The starting design was a 63-residue minibinder that lay along an InsQ/TnpB family RNA-guided endonuclease from Desulfonatronovibrio hydrogenovorans, pairing its two strands with strands of the target. Nothing was measured at the bench: every structure and outcome here was computed.

Target: MLIRRGYRFRLKLRDGDEQKFVQFAGCCRFVWNKALTYQDGLFKAEGEKILSKTKLLNLLPEWKNEHPFLREAHSQILQQSLIDLDRAYQNFFRRLKQGEDPGYPRYKKKFVHDSFRFPQGFKVEGRHIYLPKLGWFRFYKSQDI

Starting binder: QLDLDDLVTKEIEVHGEDIIFYLNIYPDDDLSEEEVEEIIERAEEYLFEELGVDGEDLFEEEQ

The binder's first strand paired with the target's Phe116 and Phe118, and its second ran along target residues 3 to 9. A helix covered the target's Tyr7, Phe9 and Val124, and an acidic tail followed. Each mutant was compared with its parent, the best design up to that point. Mutations always refer to the binder.

Lys10Gln/Val14Ile altered the first strand, where Lys10 grazed the target's Pro119 and Phe122, and Val14 rested on its Phe21 and Phe116. The mutant was a better predicted binder and became the parent. Gln10 stayed peripheral, while Ile14 also reached the target's Leu131. Its extra carbon probably filled that hydrophobic pocket more fully, although the mutations were not tested separately.

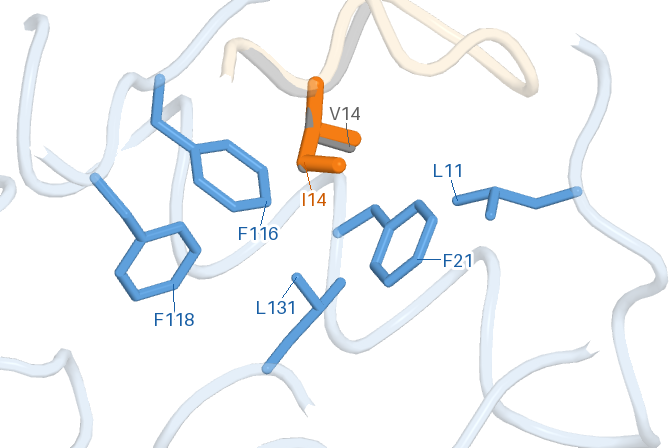
Val14Ile, with the old side chain gray, the new one orange, and the target's Leu11, Phe21, Phe116, Phe118 and Leu131 blue. Only one of the repeated predictions is pictured each time, with dashes for its possible hydrogen bonds; only those that persist from model to model count as bonds in the text.

Gly16Phe/Phe59Ser/Gln63Glu changed loop residues. Gly16 brushed the target's Phe21 and Asp114, Phe59 brushed its Lys141, and Gln63 had no lasting contact. Predicted binding was essentially unchanged, and the parent stayed. Phe16 only skimmed the surface and the other two made no steady contact, so little seemed to be at stake.

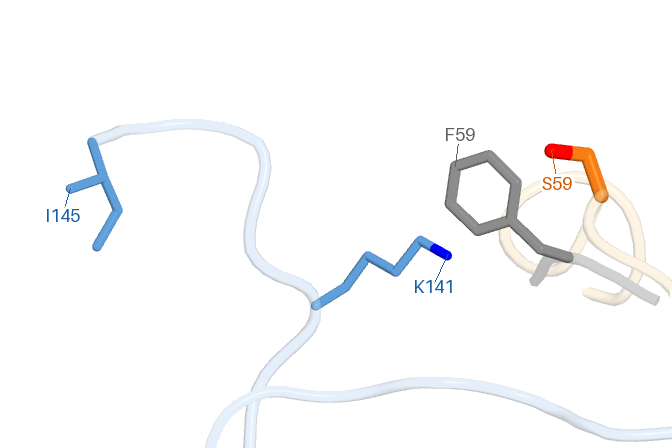
Phe59Ser beside the target's Lys141 and Ile145.

Leu47Ser/Glu50Leu replaced helix residues that lay against the target's Tyr7 and Val124, respectively. The result was a predicted loss. Neither new residue held a contact, and the binder's Phe21 came away from the target's Phe9 and Ile129. Serine was probably too small and polar to cover the tyrosine ring.

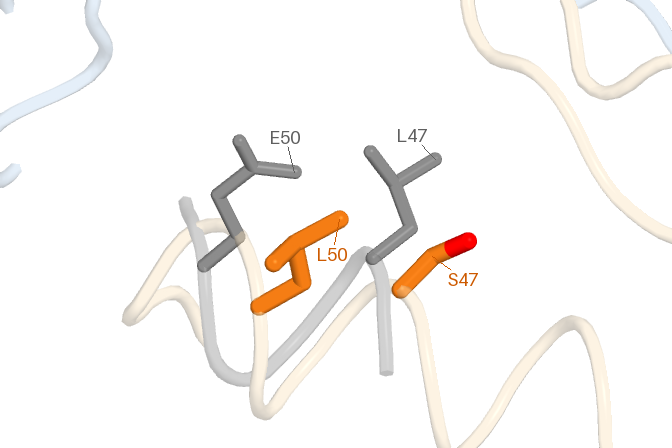
Leu47Ser and Glu50Leu, with the old binder laid onto the new pose and no target residue close enough to draw.

Glu50Arg/Glu62Ala removed the glutamate on the target's Val124 and another that barely reached its Arg4 and Arg5. Predicted binding held level, and neither mutation was kept. Arg50 only grazed the target. That position 50 tolerated a charge reversal suggested that Leu47 had mattered more in the preceding mutant.

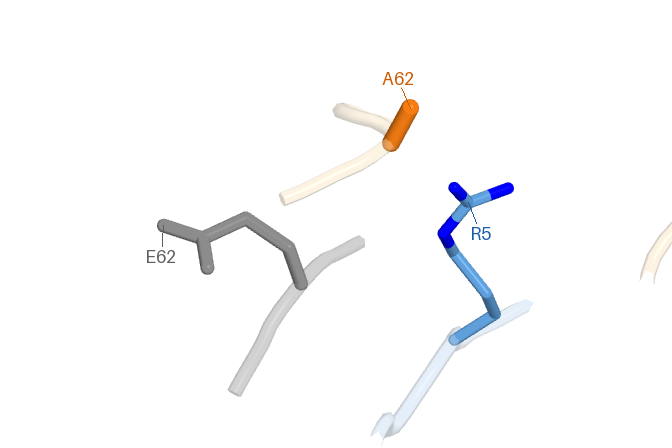
Glu62Ala near the target's Arg5, with the old binder laid onto the new pose.

Leu47Ile/Leu51Met exchanged the leucine on the target's Tyr7 and the one spanning its Phe9, Val124 and Phe139. This mutant was a poorer predicted binder. Ile47 still touched Tyr7, but Met51 missed Val124. Since both replacements were hydrophobic, the patch appeared to be sensitive to shape as well.

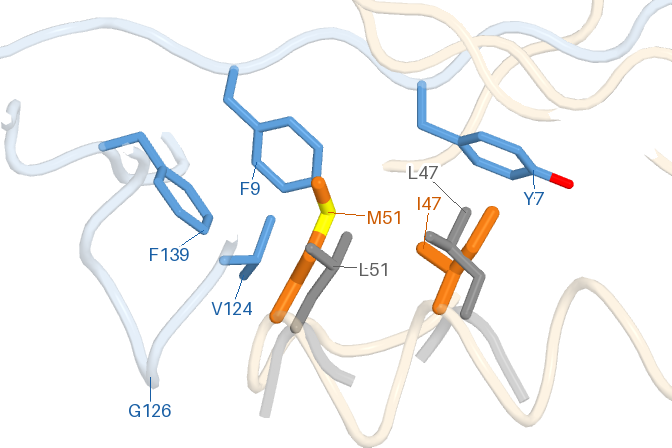
Leu47Ile and Leu51Met with the target's Tyr7, Phe9, Val124, Gly126 and Phe139.

In Asp18Ala/Leu23Phe/Phe48Tyr/Glu62Gly, the original Asp18 had formed a salt bridge with the target's Arg10, Leu23 and Phe48 had touched its Tyr7, and Glu62 had been marginal. A predicted loss followed. Phe23 kept its contacts, but Tyr48 left Tyr7, and the bridge to Arg10 passed to the binder's Glu17. Looser packing around Tyr7 was one plausible cause.

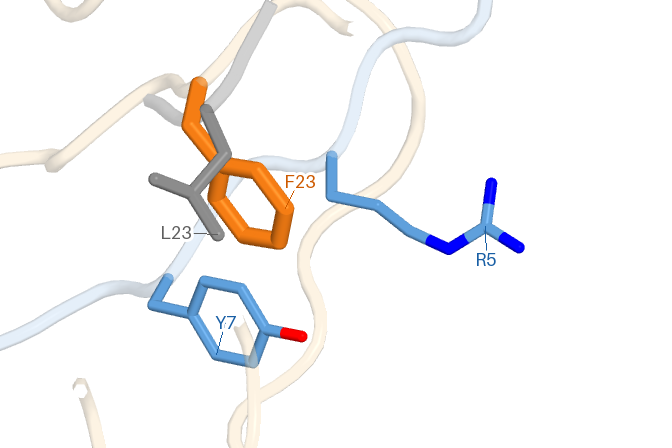
Leu23Phe beside the target's Arg5 and Tyr7.

Glu44Val/Glu62Asp took away a helix side chain that hydrogen-bonded to the target's Tyr7 and shortened the marginal Glu62. The prediction hardly moved, and the parent was retained. Val44 still leaned on the ring, suggesting that the hydrogen bond was dispensable.

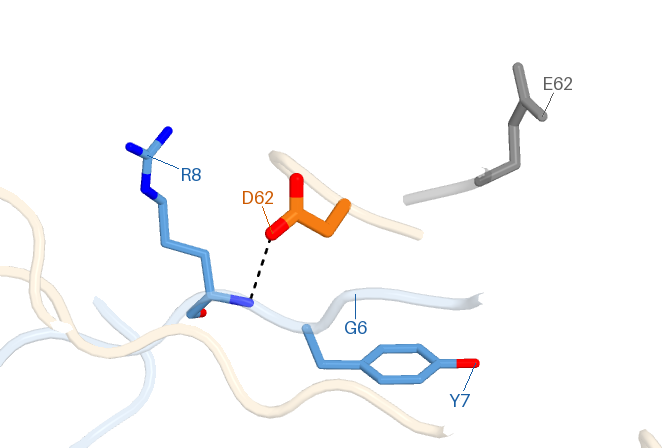
Glu62Asp near the target's Gly6, Tyr7 and Arg8, with the old binder laid onto the new pose.

Ile12Gly/Ile14Ala cut back the first strand, where Ile12 contacted the target's Phe118, Phe122 and Ile129, and Ile14 its Phe21, Phe116 and Leu131. The predicted loss was large, and no reliable pose emerged. The strand had presumably lost its hydrophobic anchors, and glycine would also have made it more flexible.

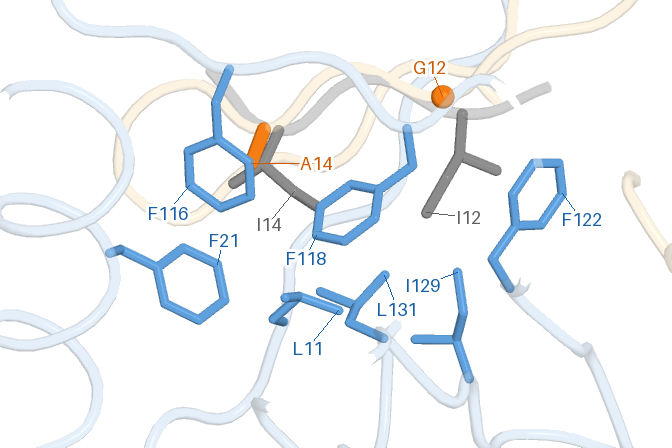
Ile12Gly and Ile14Ala with the target's Leu11, Phe21, Phe116, Phe118, Phe122, Ile129 and Leu131.

Ile25Leu/Leu51Gln/Glu60Trp involved a strand residue paired with the target's Ile3, the leucine on its Phe9, Val124 and Phe139, and a free tail residue. Predicted binding declined. Leu25 preserved the pairing and Trp60 spread over the target's Arg8, Phe9, Lys141 and Ser142, but Gln51 scarcely touched the target. The new tail contacts apparently could not offset a polar amide at a hydrophobic site.

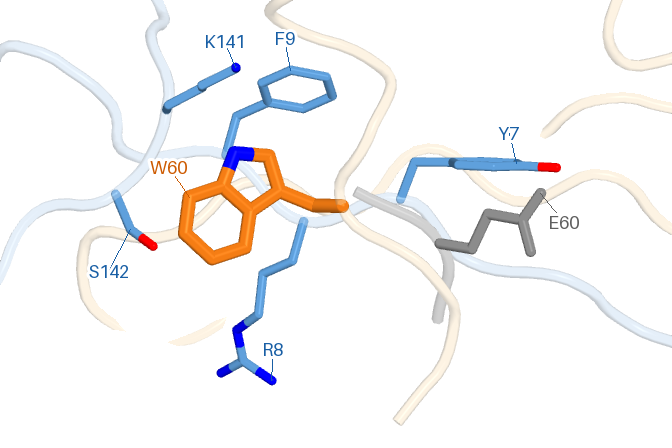
Glu60Trp with the target's Tyr7, Arg8, Phe9, Lys141 and Ser142, the old binder laid onto the new pose.

Ile12Val/Pro27Ile/Leu58Ala changed the residue on the target's Phe118, Phe122 and Ile129, a proline against its Met1, and a leucine on its Phe9. It brought a predicted gain, and all three mutations were carried forward. Val12 kept both aromatic contacts, and Ala58 touched the target's Tyr7 as well as Phe9. Ile27 reached the target's Ile3 and formed a backbone hydrogen bond with Met1. Proline lacks an amide hydrogen, so replacing it may have let the strand pairing extend.

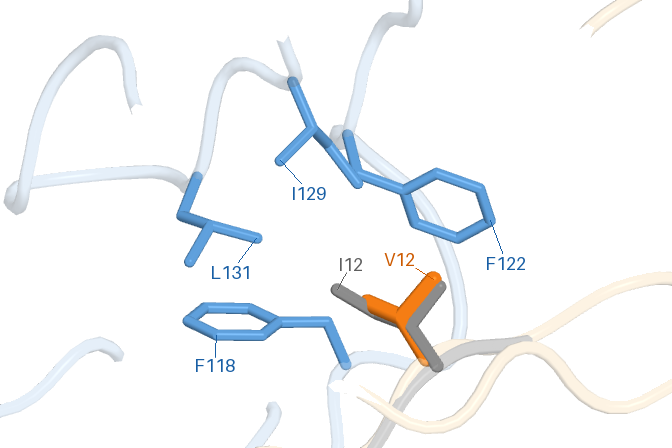
Ile12Val with the target's Phe118, Phe122, Ile129 and Leu131.

Asp18Tyr/Phe48Trp/Asp57Glu came next. Asp18 bridged to the target's Arg8 and Arg10, Phe48 sat on its Tyr7, and Asp57 bonded to its Lys141 and Ser142. The mutant was a poorer predicted binder. Tyr18 lay against both arginines and Trp48 stayed on Tyr7, but Glu57 found no steady partner. Losing that tail attachment may have been the cost.

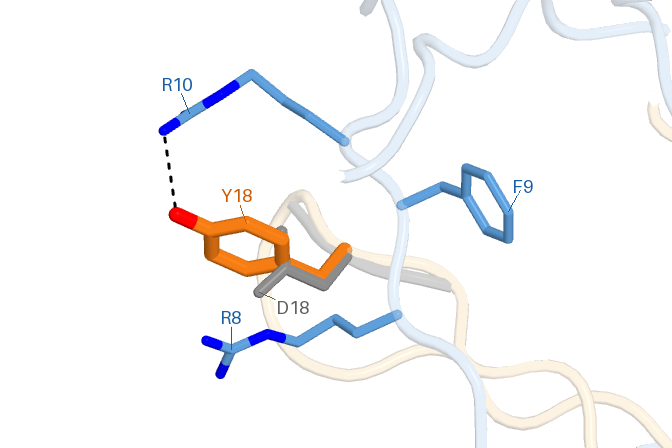
Asp18Tyr beside the target's Arg8, Phe9 and Arg10.

Tyr22Phe/Ile27Leu/Glu56Asp made conservative exchanges. Tyr22 touched the target's Arg4, Gly6 and Arg117, Ile27 its Met1 and Ile3, and Glu56 just brushed its Ser142 and Gln143. No clear change was predicted, so the parent stood. Phe22 gave up only Arg117, and Leu27 reproduced the isoleucine's contacts, consistent with the backbone bond mattering more than the exact side chain.

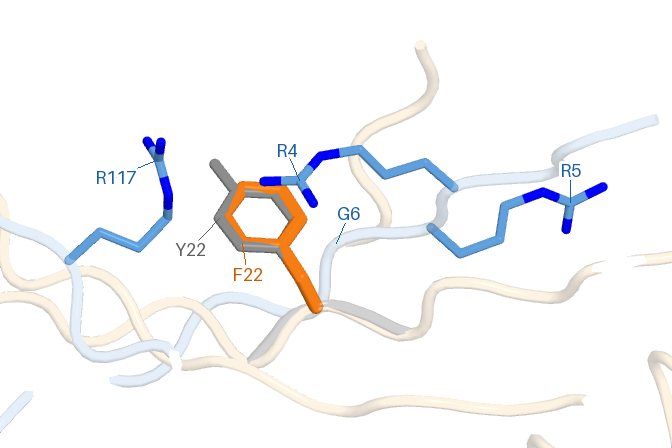
Tyr22Phe with the target's Arg4, Arg5, Gly6 and Arg117.

Phe59Glu/Glu61Val altered the tail. In this parent, Phe59 paired with the backbone of the target's Arg8 and touched its Phe9, Arg10, Ser142 and Ile145, while Glu61 grazed its Gly6 and Arg8. A predicted gain made this mutant the new parent. Glu59 kept the backbone bond and added a salt bridge to Arg8, Val61 paired with the backbone of Gly6, and the binder's Glu60 bridged to the target's Arg5. Strand-favoring valine and complementary charge probably helped the tail settle like an additional strand.

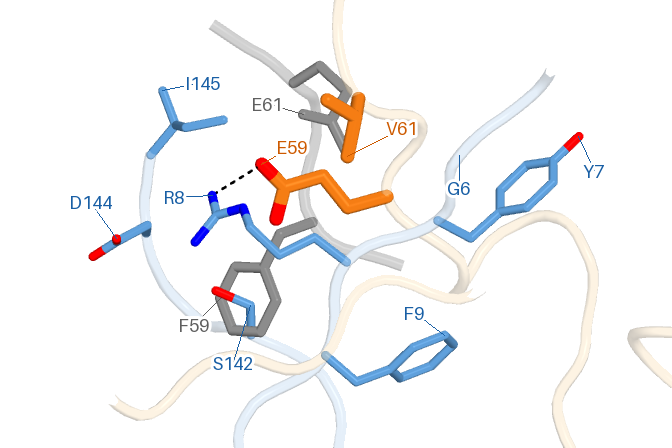
Phe59Glu and Glu61Val with the target's Gly6, Tyr7, Arg8, Phe9, Ser142, Asp144 and Ile145.

Glu11Asp/Glu13Gln/Leu47Ala/Leu51Phe combined strand and helix mutations. Glu11 bridged to the target's Arg4 and Arg117, Glu13 hydrogen-bonded to its Ser115, and the leucines covered its Tyr7, Phe9, Val124 and Phe139. Predicted binding fell sharply. Asp11 and Gln13 preserved those polar bonds, whereas Ala47 lost Tyr7 and Phe51 retained only Val124. The helix mutations, one too small and one perhaps too bulky, were the likelier cause.

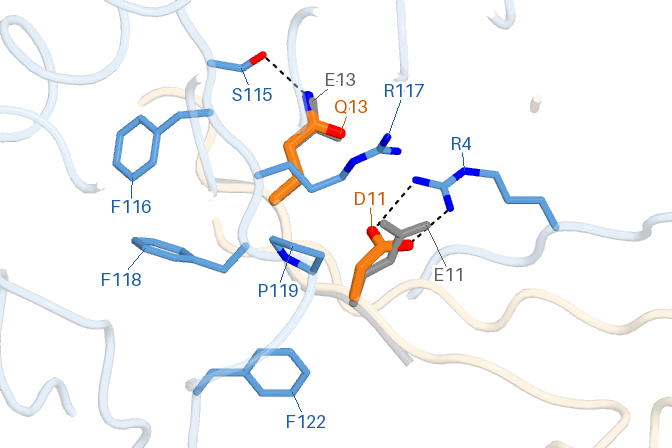
Glu11Asp and Glu13Gln with the target's Arg4, Ser115, Phe116, Arg117, Phe118, Pro119 and Phe122.

Glu11Met/Asp18Ser/Ile19Ala/Leu47Lys removed acids paired with the target's Arg4, Arg117, Arg8 and Arg10, an isoleucine on its Phe9, Leu11 and Ile129, and the leucine on its Tyr7. This was a far poorer predicted binder, with no dependable pose. Salt bridges and hydrophobic packing were probably lost together, and no single mutation could be blamed.

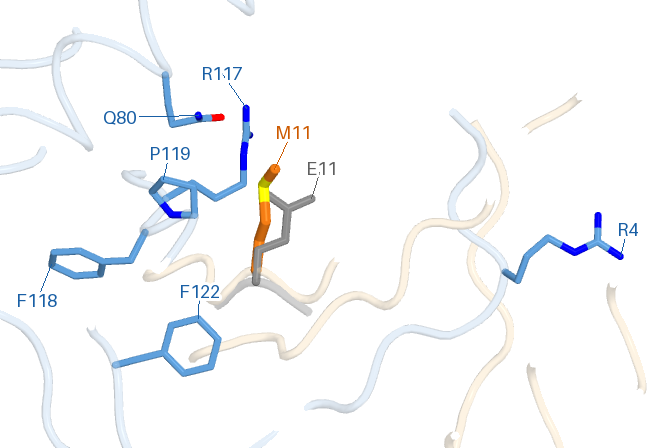
Glu11Met with the target's Arg4, Gln80, Arg117, Phe118, Pro119 and Phe122.

Gly16Ile/Val53Leu enlarged the glycine between the strands, which skimmed the target's Phe21 and Asp114, and a loop valine on its Phe9. A large predicted loss resulted. Ile16 pressed against the target's Phe21, Val22, Ala25 and Asp114, and Leu53 added Lys141, but the pose shifted. The binder's Glu11 lost its bridge to Arg4, and Val12 left the target's Phe118. Phenylalanine had been tolerated at position 16 in an earlier parent, so isoleucine's branching near the backbone, or the mutation at 53, was more suspect than bulk at 16.

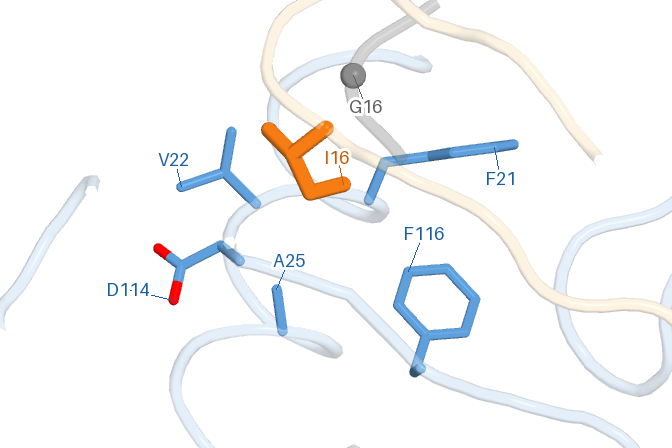
Gly16Ile with the target's Phe21, Val22, Ala25, Asp114 and Phe116.

Glu11Arg/Phe21Tyr reversed the charge facing the target's Arg4 and Arg117 and added a hydroxyl to the ring resting on its Phe9, Ile129 and Phe139. The outcome was a predicted loss. Arg11 hydrogen-bonded to the backbone of the target's Pro119 but forfeited both salt bridges, and Tyr21 moved to the target's Phe122 and Val124. Charge repulsion and a hydroxyl ill suited to a hydrophobic site could each have contributed.

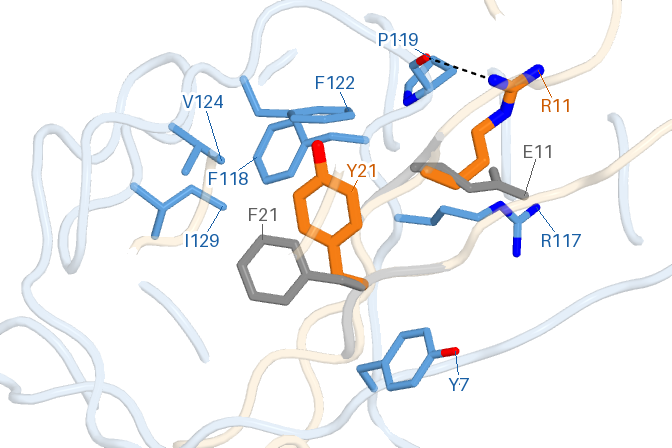
Glu11Arg and Phe21Tyr with the target's Tyr7, Arg117, Phe118, Pro119, Phe122, Val124 and Ile129.

Asp18Tyr/Ile27Val replaced the aspartate bridging the target's Arg8 and Arg10 and trimmed the residue on its Met1 and Ile3. Predicted binding stayed about even, leaving the parent in place. Val27 lost Ile3 but kept its backbone bond. Tyr18 rested on both arginines while the binder's Glu17 took over the bridge to Arg10, apparently a fair exchange.

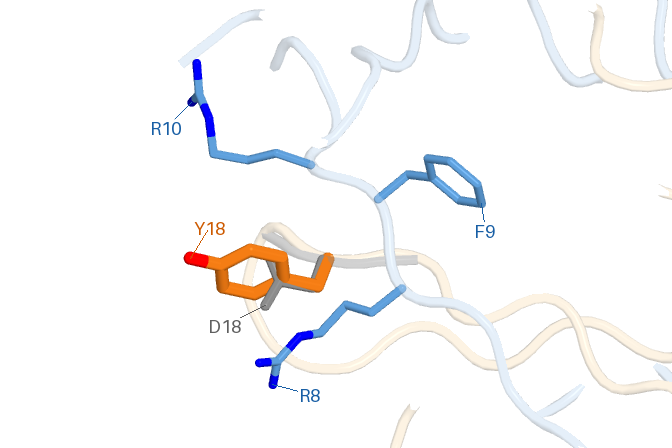
Asp18Tyr with the target's Arg8, Phe9 and Arg10.

Asp18Tyr/Ile27Val/Phe48Trp/Asp57Glu repeated that pair and also changed Phe48, on the target's Tyr7, and Asp57, bridged to its Lys141. The combination was a better predicted binder and was kept. Tyr18 hydrogen-bonded to the target's Arg10 and reached Ser142, and Trp48 stayed on Tyr7. Glu57 now bridged to the target's Arg127, which also formed a backbone bond with the binder's Leu51. Comparison with the preceding mutant pointed to Phe48Trp and Asp57Glu, alone or together. Both had been part of a predicted loss in an earlier parent, so their value seemed to depend on context, perhaps the remodelled tail.

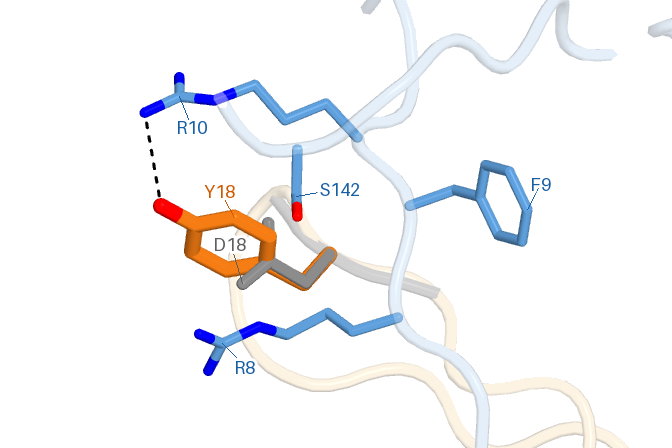
Asp18Tyr with the target's Arg8, Phe9, Arg10 and Ser142.

This mutant was the best overall, a far better predicted binder than the starting design, with a confidently modelled interface. It carried Lys10Gln/Ile12Val/Val14Ile/Asp18Tyr/Pro27Val/Phe48Trp/Asp57Glu/Leu58Ala/Phe59Glu/Glu61Val.

Its sequence: QLDLDDLVTQEVEIHGEYIIFYLNIYVDDDLSEEEVEEIIERAEEYLWEELGVDGEEAEEVEQ

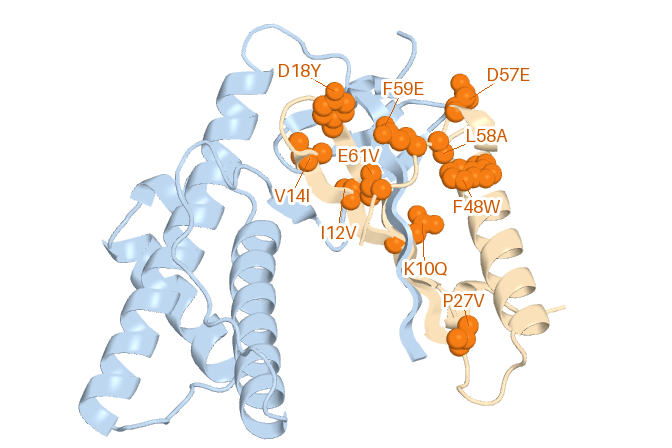
The whole final complex, with the target pale blue, the binder pale orange, and side chains that differ from the start as orange spheres.

Because the mutations came in groups, the preferences at single positions remained inferences. The predictions favored backbone pairing along the target's first strand and its Phe116 and Phe118, extended by an aliphatic residue in place of proline at binder position 27 and by valine at 61. They favored valine or isoleucine at binder positions 12, 14 and 19, phenylalanine at 21, and leucine at both 47 and 51, covering the target's hydrophobic surface around Tyr7, Phe9, Phe116, Phe118 and Val124. Acids at binder positions 11, 17, 57, 59 and 60 matched the surrounding arginines, and in that setting tyrosine suited 18 and tryptophan 48. The predictions disfavored cutting the hydrophobic anchors back to glycine or alanine, making them polar, replacing the two helix leucines even with similar residues, placing a positive charge at 11, and combining isoleucine at 16 with leucine at 53.